# Shaping a minibinder against a GYD domain-containing protein

A histidine in a loop is the landmark of this site on a GYD domain-containing protein from Amycolatopsis. Around it, the target offers strands lined with polar and positively charged side chains, along with scattered hydrophobic patches. A 93-residue minibinder meets this surface with its own strands and loops.

Target sequence: MPTYRVLVNGKFDHPDADTRARLMAGLDRHQAIGFTEDGLLTYSAHLGAFTFRVTLVGEEERDVLDEAELKVMELLDAKGYPYRDVAGKATCMDDIKIRRR

Starting binder sequence: SQTFTVTLKDKNGKDRTFRVIVAPPDEKGLVAMLLQNVQASVLDRVKAVGGDRADYNVMDFDFEGETYYLINVQTNPETARRIARAFGIDLNQ

Computed backbone of the complex, before any changes:
């Protein structure tokens, strides 16, 4: 089955003061941009937008997009971080080519 | 991953500070870059330098009455160094 790298962008949806403080407390742990099986969440001190990167295996691109979007939403829900405008983009690693110069 | 802080003057002469995160090349020789909370002029420069040698994923959002961009870039190491150098960053190989 193909391996995909899925990049999911989204926005924090008007987090309140307590939530913003929690997001700021976690800021130094959310600066990595690698692709992992569990996924990595990245955000900045503006607390406006986030990126989630995950490696998934699946037959269809749409299925891996749905899975990745669900993963980040479940992660954010578990932390109580409000979100909106979640949208993923998948890259099939079997089709990718290294560009010269 | 390496994280860099960049300060540039925007089109109105105002200092803008943003972050650039650069991952090392992966097993296929691809470099991921993330430019966080940048202005449109930074997006334009990234695309001008990277051209068709990079793949871009861009999200815009509003913050305090201004539009910011989050730019995800995937490219080769040479192009990543050129994009980084446009912002005063000298990537170590």
């Amino acid at each position: 089955m193909p391996t995909y790298r899925v990049l999911v962008n989204g926005k924090f949806d008007h987090p309140d003061a307590d939530t913003r403080a929690r997001l700021m407390a976690g800021l130094d742990r959310h600066q990595a941009i690698g692709f992992t099986e569990d996924g990595l969440l990245t955000y900045s001190a503006h607390l406006g937008a986030f990126t989630f990167r995950v490696t998934l295996v699946g037959e269809e691109e749409r299925d891996v997009l749905d899975e990745a979007e669900l993963k980040v939403m479940e992660l954010l829900d578990a932390k109580g971080y409000p979100y909106r405008d979640v949208a993923g983009k998948a890259t099939c690693m079997d089709d990718i080519k290294i560009r010269r110069r | 991953s390496q994280t860099f802080t960049v300060t540039l003057k925007d089109k109105n002469g105002k200092d803008r500070t943003f972050r650039v995160i650069v991952a090392p090349p992966d097993e296929k020789g691809l470099v991921a870059m993330l430019l966080q909370n940048v202005q449109a002029s930074v997006l334009d420069r990234v695309k001008a330098v990277g051209g068709d040698r990079a793949d871009y994923n861009v999200m815009d959002f509003d913050f305090e009455g201004e539009t910011y961009y989050l730019i995800n870039v995937q490219t080769n190491p040479e192009t990543a160094r050129r994009i980084a150098r446009a912002f005063g960053i000298d990537l170590n190989q």

All structures here are computed, and every statement about binding is a prediction from a modelled interface, not a measurement. Each design makes one replacement in the parent sequence, meaning the best binder so far.

## 1. Position 27, proline

The first design has proline in place of Glu27, a binder loop residue that forms a salt bridge with target Arg5. The replacement is predicted to weaken binding and is dropped. Pro27 makes no lasting target contact, and binder Lys28, Asp52 and Arg53 also lose interactions. Proline restricts the backbone, so it may distort the loop as well as remove a charge.

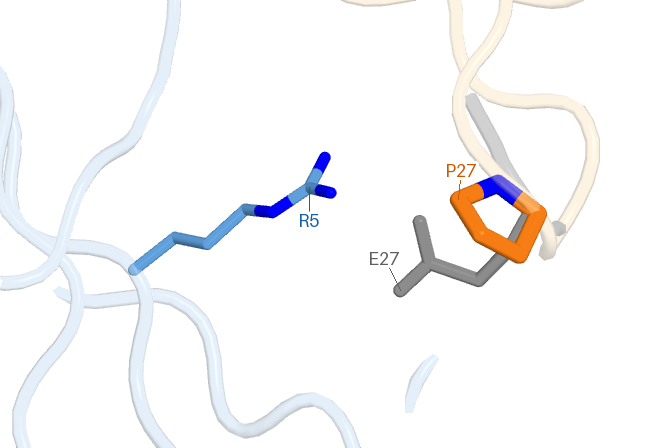
Proline in place of Glu27 beside target Arg5, with the old side chain gray, the new one orange and the target blue. Only one of the repeated predictions is pictured each time, with dashes for its possible hydrogen bonds; some don't hold up in repeat predictions, and the text doesn't count them.

## 2. Position 57, serine

Serine goes in place of Asn57, which hydrogen-bonds from the binder's fourth strand to target Asn9 and rests against target Lys89. The modelled interface improves, and this becomes the parent sequence. Ser57 keeps the bond to Asn9, while new hydrogen bonds join the backbone of binder Tyr56 to Lys89, and binder Asn72 to target Thr51. The shorter side chain probably lets the strands settle closer.

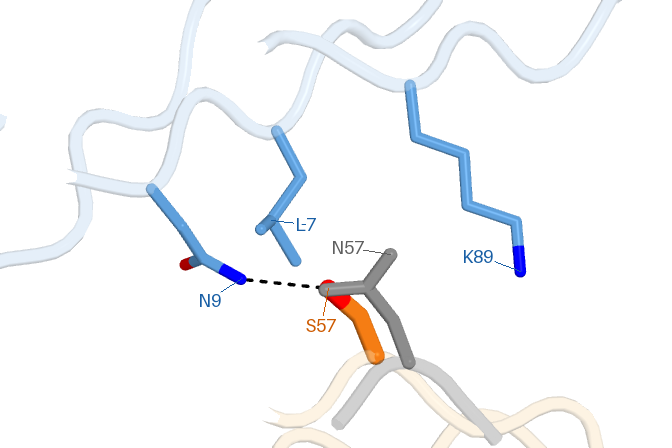
Serine in place of Asn57, with target Leu7, Asn9 and Lys89.

## 3. Position 72, alanine

On the binder's fifth strand, Asn72 lies against target Leu7 and hydrogen-bonds to target Thr51 and Arg53. With alanine in its place, the design comes out far behind in the prediction and is set aside. Ala72 only grazes Leu7 and Arg53. A methyl group cannot supply the amide's hydrogen bonds, which likely explains the loss.

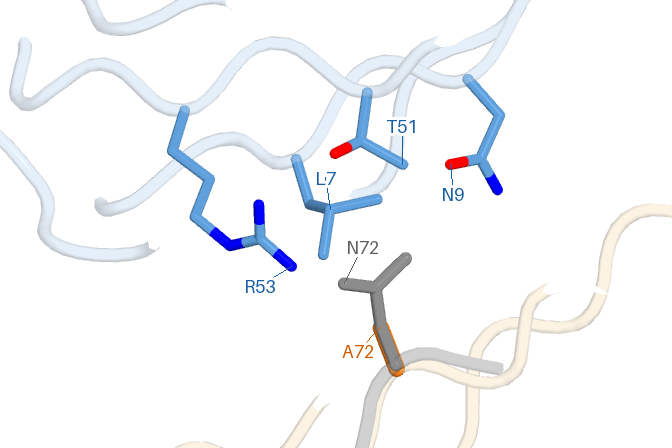
Alanine in place of Asn72, with target Leu7, Asn9, Thr51 and Arg53.

## 4. Position 37, aspartate

This design carries aspartate in place of Asn37, a third-strand residue that hydrogen-bonds to target Ser44 and His46 and leans on that histidine. The predicted loss is large, so the parent sequence stands. The variant has no reliably modelled position on the target, leaving no contacts to inspect. One possibility is that the new charge finds too few hydrogen-bond donors in this sequence context.

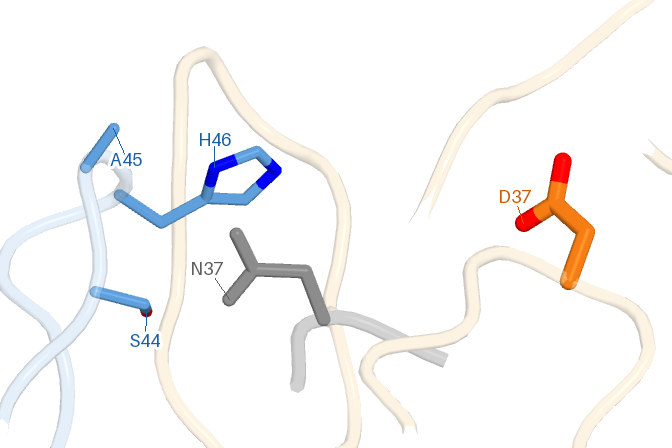
Aspartate in place of Asn37, overlaid on the parent's pose, with target Ser44, Ala45 and His46.

## 5. Position 68, threonine

Threonine goes in place of Tyr68, whose ring extends from the fifth strand to target His46. Predicted binding is about the same, and tyrosine stays. Thr68 has no consistent target contact, and binder Phe61 trades His46 for target Lys11. The tyrosine ring appears dispensable, perhaps because other binder residues still cover the histidine.

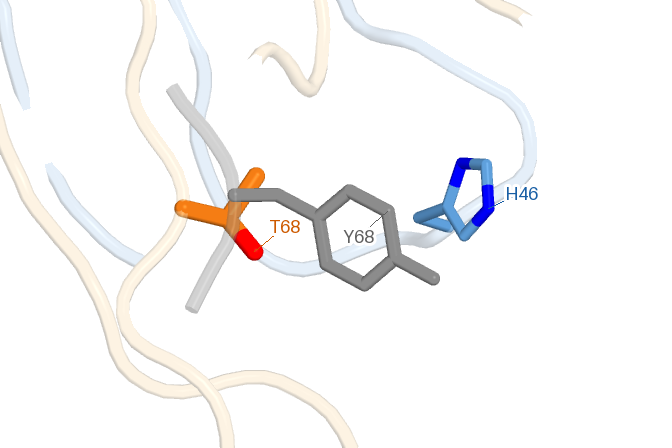
Threonine in place of Tyr68, with target His46.

## 6. Position 54, aspartate

Ala54 sits in a binder loop and has no persistent contact with the target. With aspartate in its place, the design underperforms badly in silico and is discarded. No dependable bound arrangement emerges, and the contacts do not explain why. An extra negative charge between binder Asp52 and Asp55 might disturb the loop.

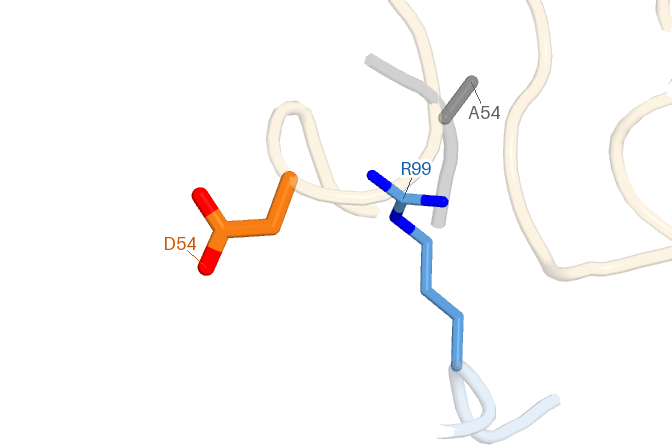
Aspartate in place of Ala54, overlaid on the parent's pose, with target Arg99.

## 7. Position 27, lysine

Lysine stands in place of Glu27, the loop residue paired with target Arg5. This is predicted to weaken binding greatly, and glutamate remains. The binder can no longer be placed with confidence. Reversing the charge sets two positive side chains near each other, so repulsion is a plausible cause.

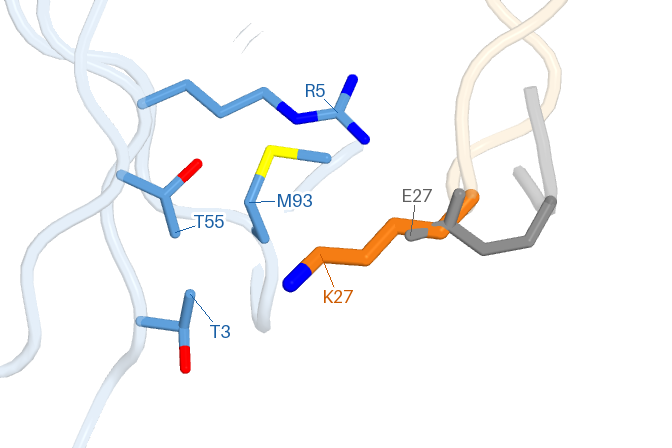
Lysine in place of Glu27, overlaid on the parent's pose, with target Thr3, Arg5, Thr55 and Met93.

## 8. Position 34, glutamine

Glutamine goes in place of Leu34, which rests on target Ile33 from the third strand. The design comes out ahead in the prediction and becomes the parent sequence. Gln34 still touches Ile33, and binder Gln36 gains a hydrogen bond to target Gln31, although binder Asn37 loses its bond to target His46 and binder Arg53 leaves target Arg101. Glutamine may suit this partly polar patch because it keeps some packing while ending in an amide.

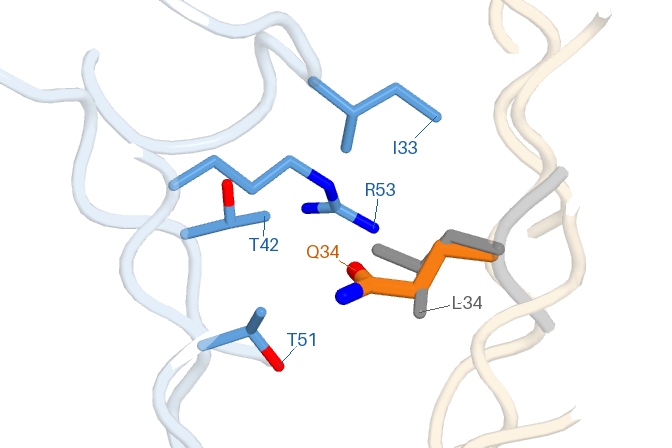
Glutamine in place of Leu34, with target Ile33, Thr42, Thr51 and Arg53.

## 9. Position 32, glutamine

Ala32, also on the binder's third strand, only brushes target Ile33. Glutamine in its place leaves the prediction essentially level and is not adopted. Gln32 reaches target Phe35, but binder Asp55 and Tyr56 lose their links to target Lys89. These changes may offset each other.

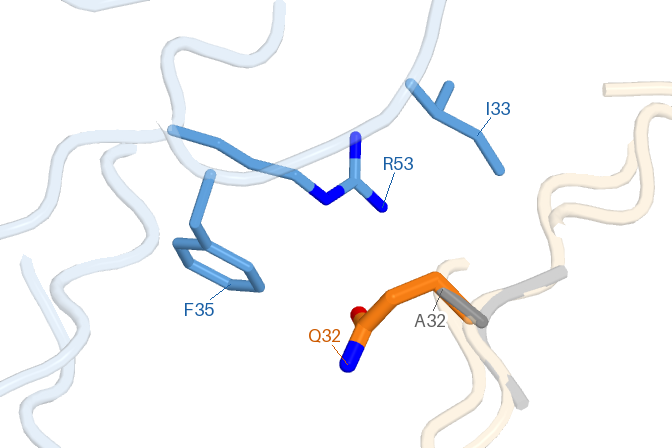
Glutamine in place of Ala32, with target Ile33, Phe35 and Arg53.

## 10. Position 28, isoleucine

Here isoleucine is in place of Lys28, a loop residue lying against target Met93. The modelled interface deteriorates sharply, so lysine is retained. With no trustworthy model of the complex, the cause is uncertain. A stiff, branched, hydrophobic side chain may fit this loop less well than a flexible one with a water-friendly tip.

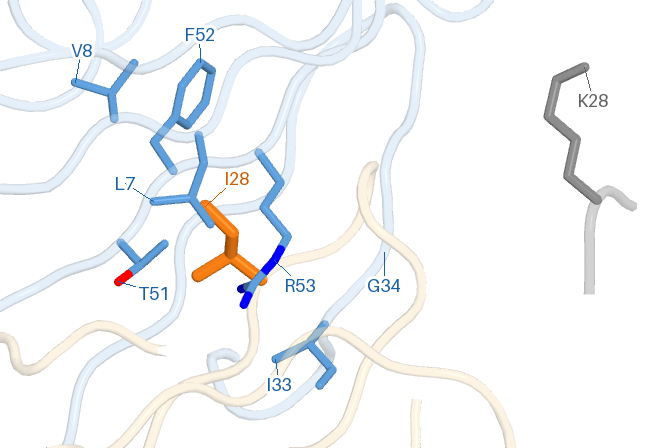
Isoleucine in place of Lys28, overlaid on the parent's pose, with target residues including Leu7, Ile33, Thr51 and Arg53.

## 11. Position 32, proline

Proline goes in place of Ala32, the strand residue in light contact with target Ile33. The result is a predicted loss, and alanine stays. Pro32 touches Ile33 just as lightly, but binder Leu30 and Gln74 leave target Ile98, and binder Asn72 loses its bond to target Thr51. Proline lacks the backbone hydrogen used in strand pairing and probably warps the sheet.

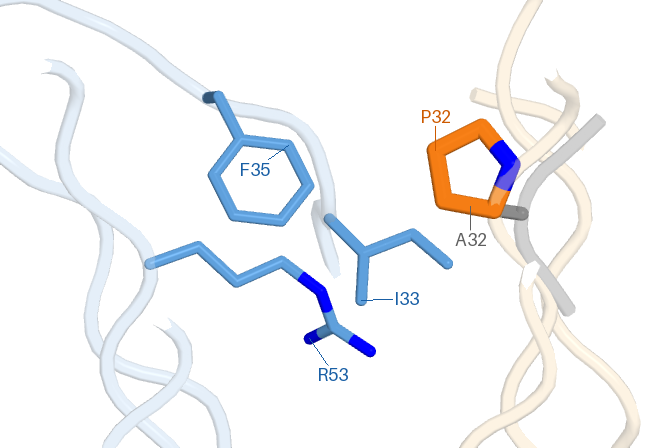
Proline in place of Ala32, with target Ile33, Phe35 and Arg53.

## 12. Position 19, lysine

From the binder's second strand, Arg19 forms a salt bridge with target Asp28 and a hydrogen bond with target Gln31. With lysine in its place, the design performs about equally in silico, and the parent sequence is kept. Lys19 merely skims Gln31, while binder Arg53 regains contact with target Arg101. Either that contact compensates or the bonds of Arg19 contribute little.

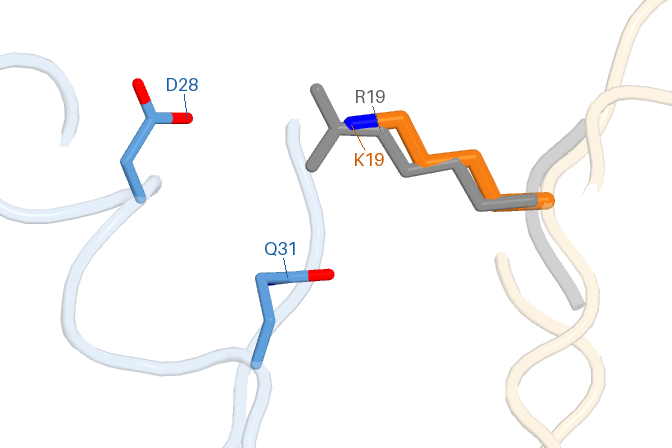
Lysine in place of Arg19, with target Asp28 and Gln31.

## 13. Position 37, aspartate

Aspartate goes in place of Asn37, which in the current parent sequence hydrogen-bonds to target Ser44 and rests against target His46. The replacement is predicted to strengthen binding and is carried forward. Asp37 preserves those contacts and adds hydrogen bonds to the backbone of target Ala45 and His46, whose NH groups are natural partners for a carboxylate.

The same replacement gives a large predicted loss in design 4, and the two variants differ only at binder position 34. Gln34 may let the third strand sit where aspartate can reach the loop backbone. A replacement's value can thus depend on its neighbors.

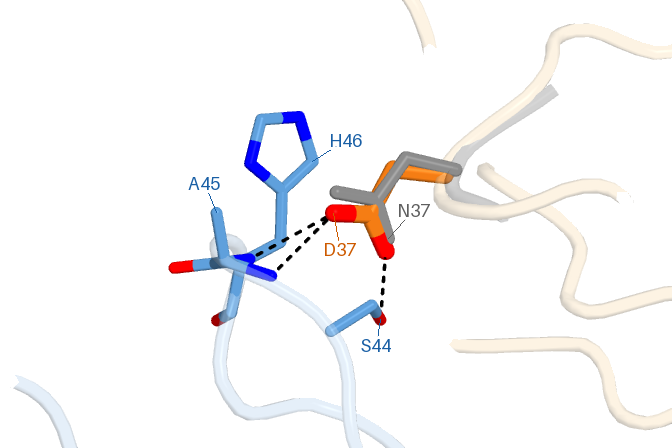
Aspartate in place of Asn37, with target Ser44, Ala45 and His46.

## 14. Position 23, tyrosine

This design has tyrosine in place of Ala23, a loop residue touching target Ile33. The prediction hardly moves, and alanine remains. Tyr23 spreads over target Ala32, Ile33 and Gly34 and hydrogen-bonds to the Ile33 backbone. Other binder loop residues gain bonds too, but binder Ser1 loses its bond to Ile33 and binder Arg19 its salt bridge to target Asp28. The ring seems to rearrange contacts without net benefit.

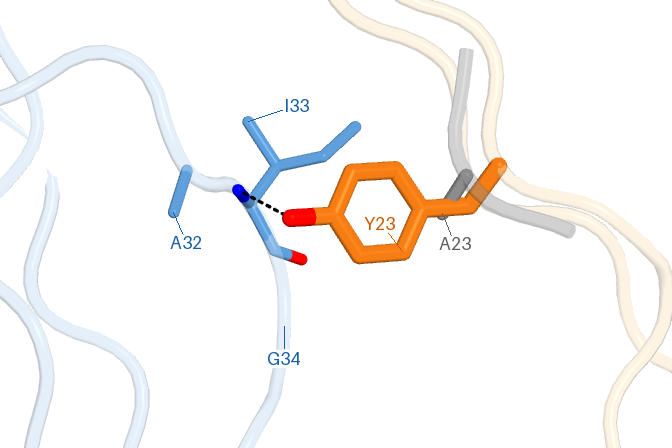
Tyrosine in place of Ala23, with target Ala32, Ile33 and Gly34.

## 15. Position 30, arginine

Leu30, in a binder loop, makes hydrophobic contact with target Ile96. Arginine in its place brings no clear predicted gain or loss and is not kept. Arg30 finds no stable partner, and binder Asp55 loses its salt bridge to target Lys89. Neither missing contact appears essential.

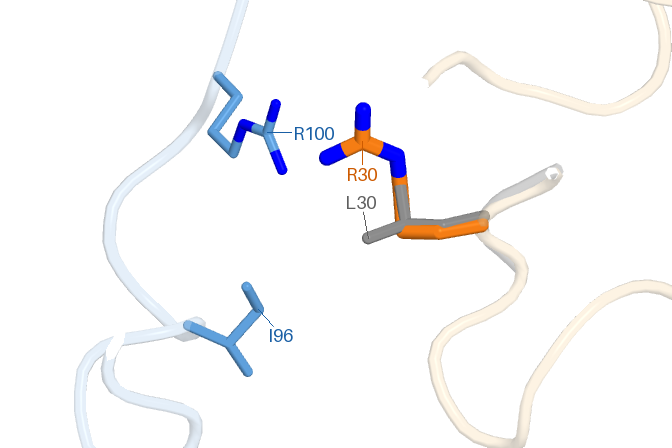
Arginine in place of Leu30, with target Ile96 and Arg100.

## 16. Position 59, tyrosine

Tyrosine goes in place of Met59, a fourth-strand residue lying across target Asn9, Gly10, Lys11 and Ala49. The design underperforms in silico, so methionine stays. Tyr59 reaches target Asp85 and hydrogen-bonds to its backbone but gives up Ala49, and binder Ser1 loses its bond to target Ile33. The rigid ring probably follows this surface less well than a flexible chain.

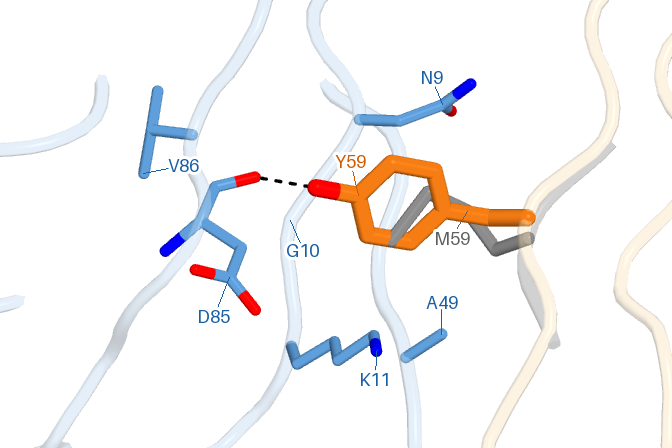
Tyrosine in place of Met59, with target Asn9, Gly10, Lys11, Ala49, Asp85 and Val86.

## 17. Position 59, glutamine

Glutamine goes in place of Met59, over the same patch of target Asn9, Gly10, Lys11 and Ala49. The design roughly ties in the prediction, leaving the parent sequence unchanged. Gln59 covers Asn9, Gly10 and Ala49 and hydrogen-bonds to Asn9 and the backbone of target Gly10 and Phe50, while binder Asn72 loses its bond to Asn9. Together with design 16, this suggests that a slender, flexible shape matters more here than hydrophobicity.

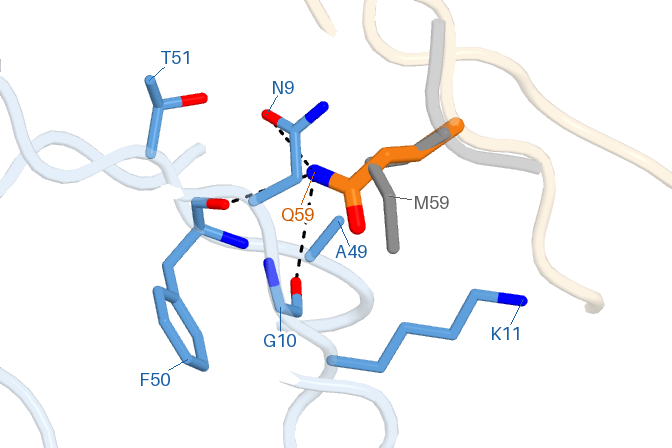
Glutamine in place of Met59, with target Asn9, Gly10, Lys11, Ala49, Phe50 and Thr51.

## 18. Position 63, leucine

Phe63, on the binder's fourth strand, presses against target His46. With leucine in its place, the modelled interface is about as good, and phenylalanine is retained. Leu63 still meets the histidine, though binder Asp55 loses its salt bridge to target Lys89. A nonaromatic hydrophobic side chain seems sufficient.

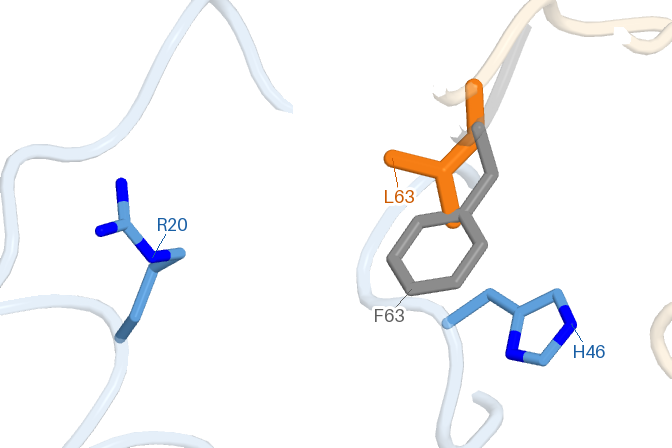
Leucine in place of Phe63, with target Arg20 and His46.

## 19. Position 27, asparagine

Asparagine goes in place of Glu27, the salt-bridge partner of target Arg5. Predicted binding is much the same, and glutamate stays. Asn27 scarcely reaches Arg5, and binder Asp55 loses its salt bridge, while binder Asp52 and Arg53 gain hydrogen bonds to target Arg99 and Arg101, respectively. The Glu27 salt bridge therefore looks expendable, which points to backbone strain and repulsion as likelier causes of the losses with proline and lysine.

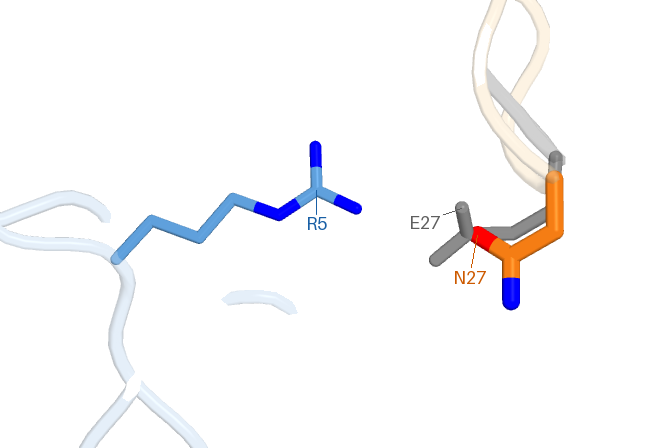
Asparagine in place of Glu27, with target Arg5.

## What the target wants from a binder

The best sequence is design 13, which combines Gln34, Asp37 and Ser57. It comes out far ahead of the starting binder in the prediction, and its interface is modelled with confidence.

Final binder sequence: SQTFTVTLKDKNGKDRTFRVIVAPPDEKGLVAMQLQDVQASVLDRVKAVGGDRADYSVMDFDFEGETYYLINVQTNPETARRIARAFGIDLNQ

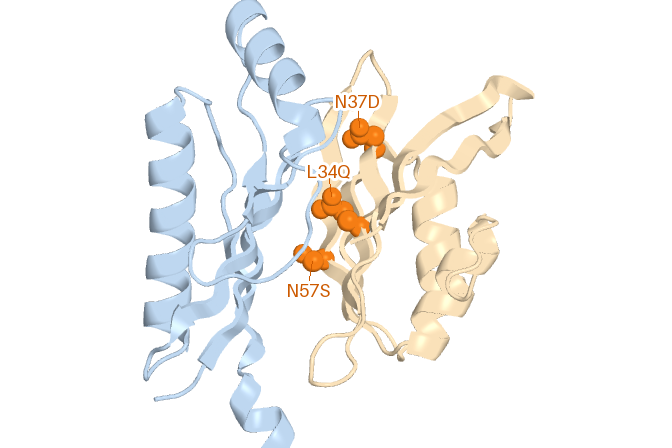
The whole final complex, with the target pale blue, the binder pale orange and the side chains that differ from the start as orange spheres.

The predictions favor well-fitted polar side chains on the binder's strands. Opposite target Asn9 and Arg53, they favor a small hydroxyl group at binder position 57 and a hydrogen-bonding amide at 72. At the target loop from Ser44 to His46, they favor aspartate at binder position 37, provided glutamine rather than leucine occupies 34. Position 59 is best served by a flexible, unbranched chain such as methionine or glutamine.

Binder positions 19, 23, 30, 63 and 68 each tolerate the alternative tested, and added contacts alone do not ensure a predicted gain. The predictions argue against proline at 27 or 32, lysine at 27 facing target Arg5, isoleucine at 28, aspartate at 54, tyrosine at 59 and alanine at 72.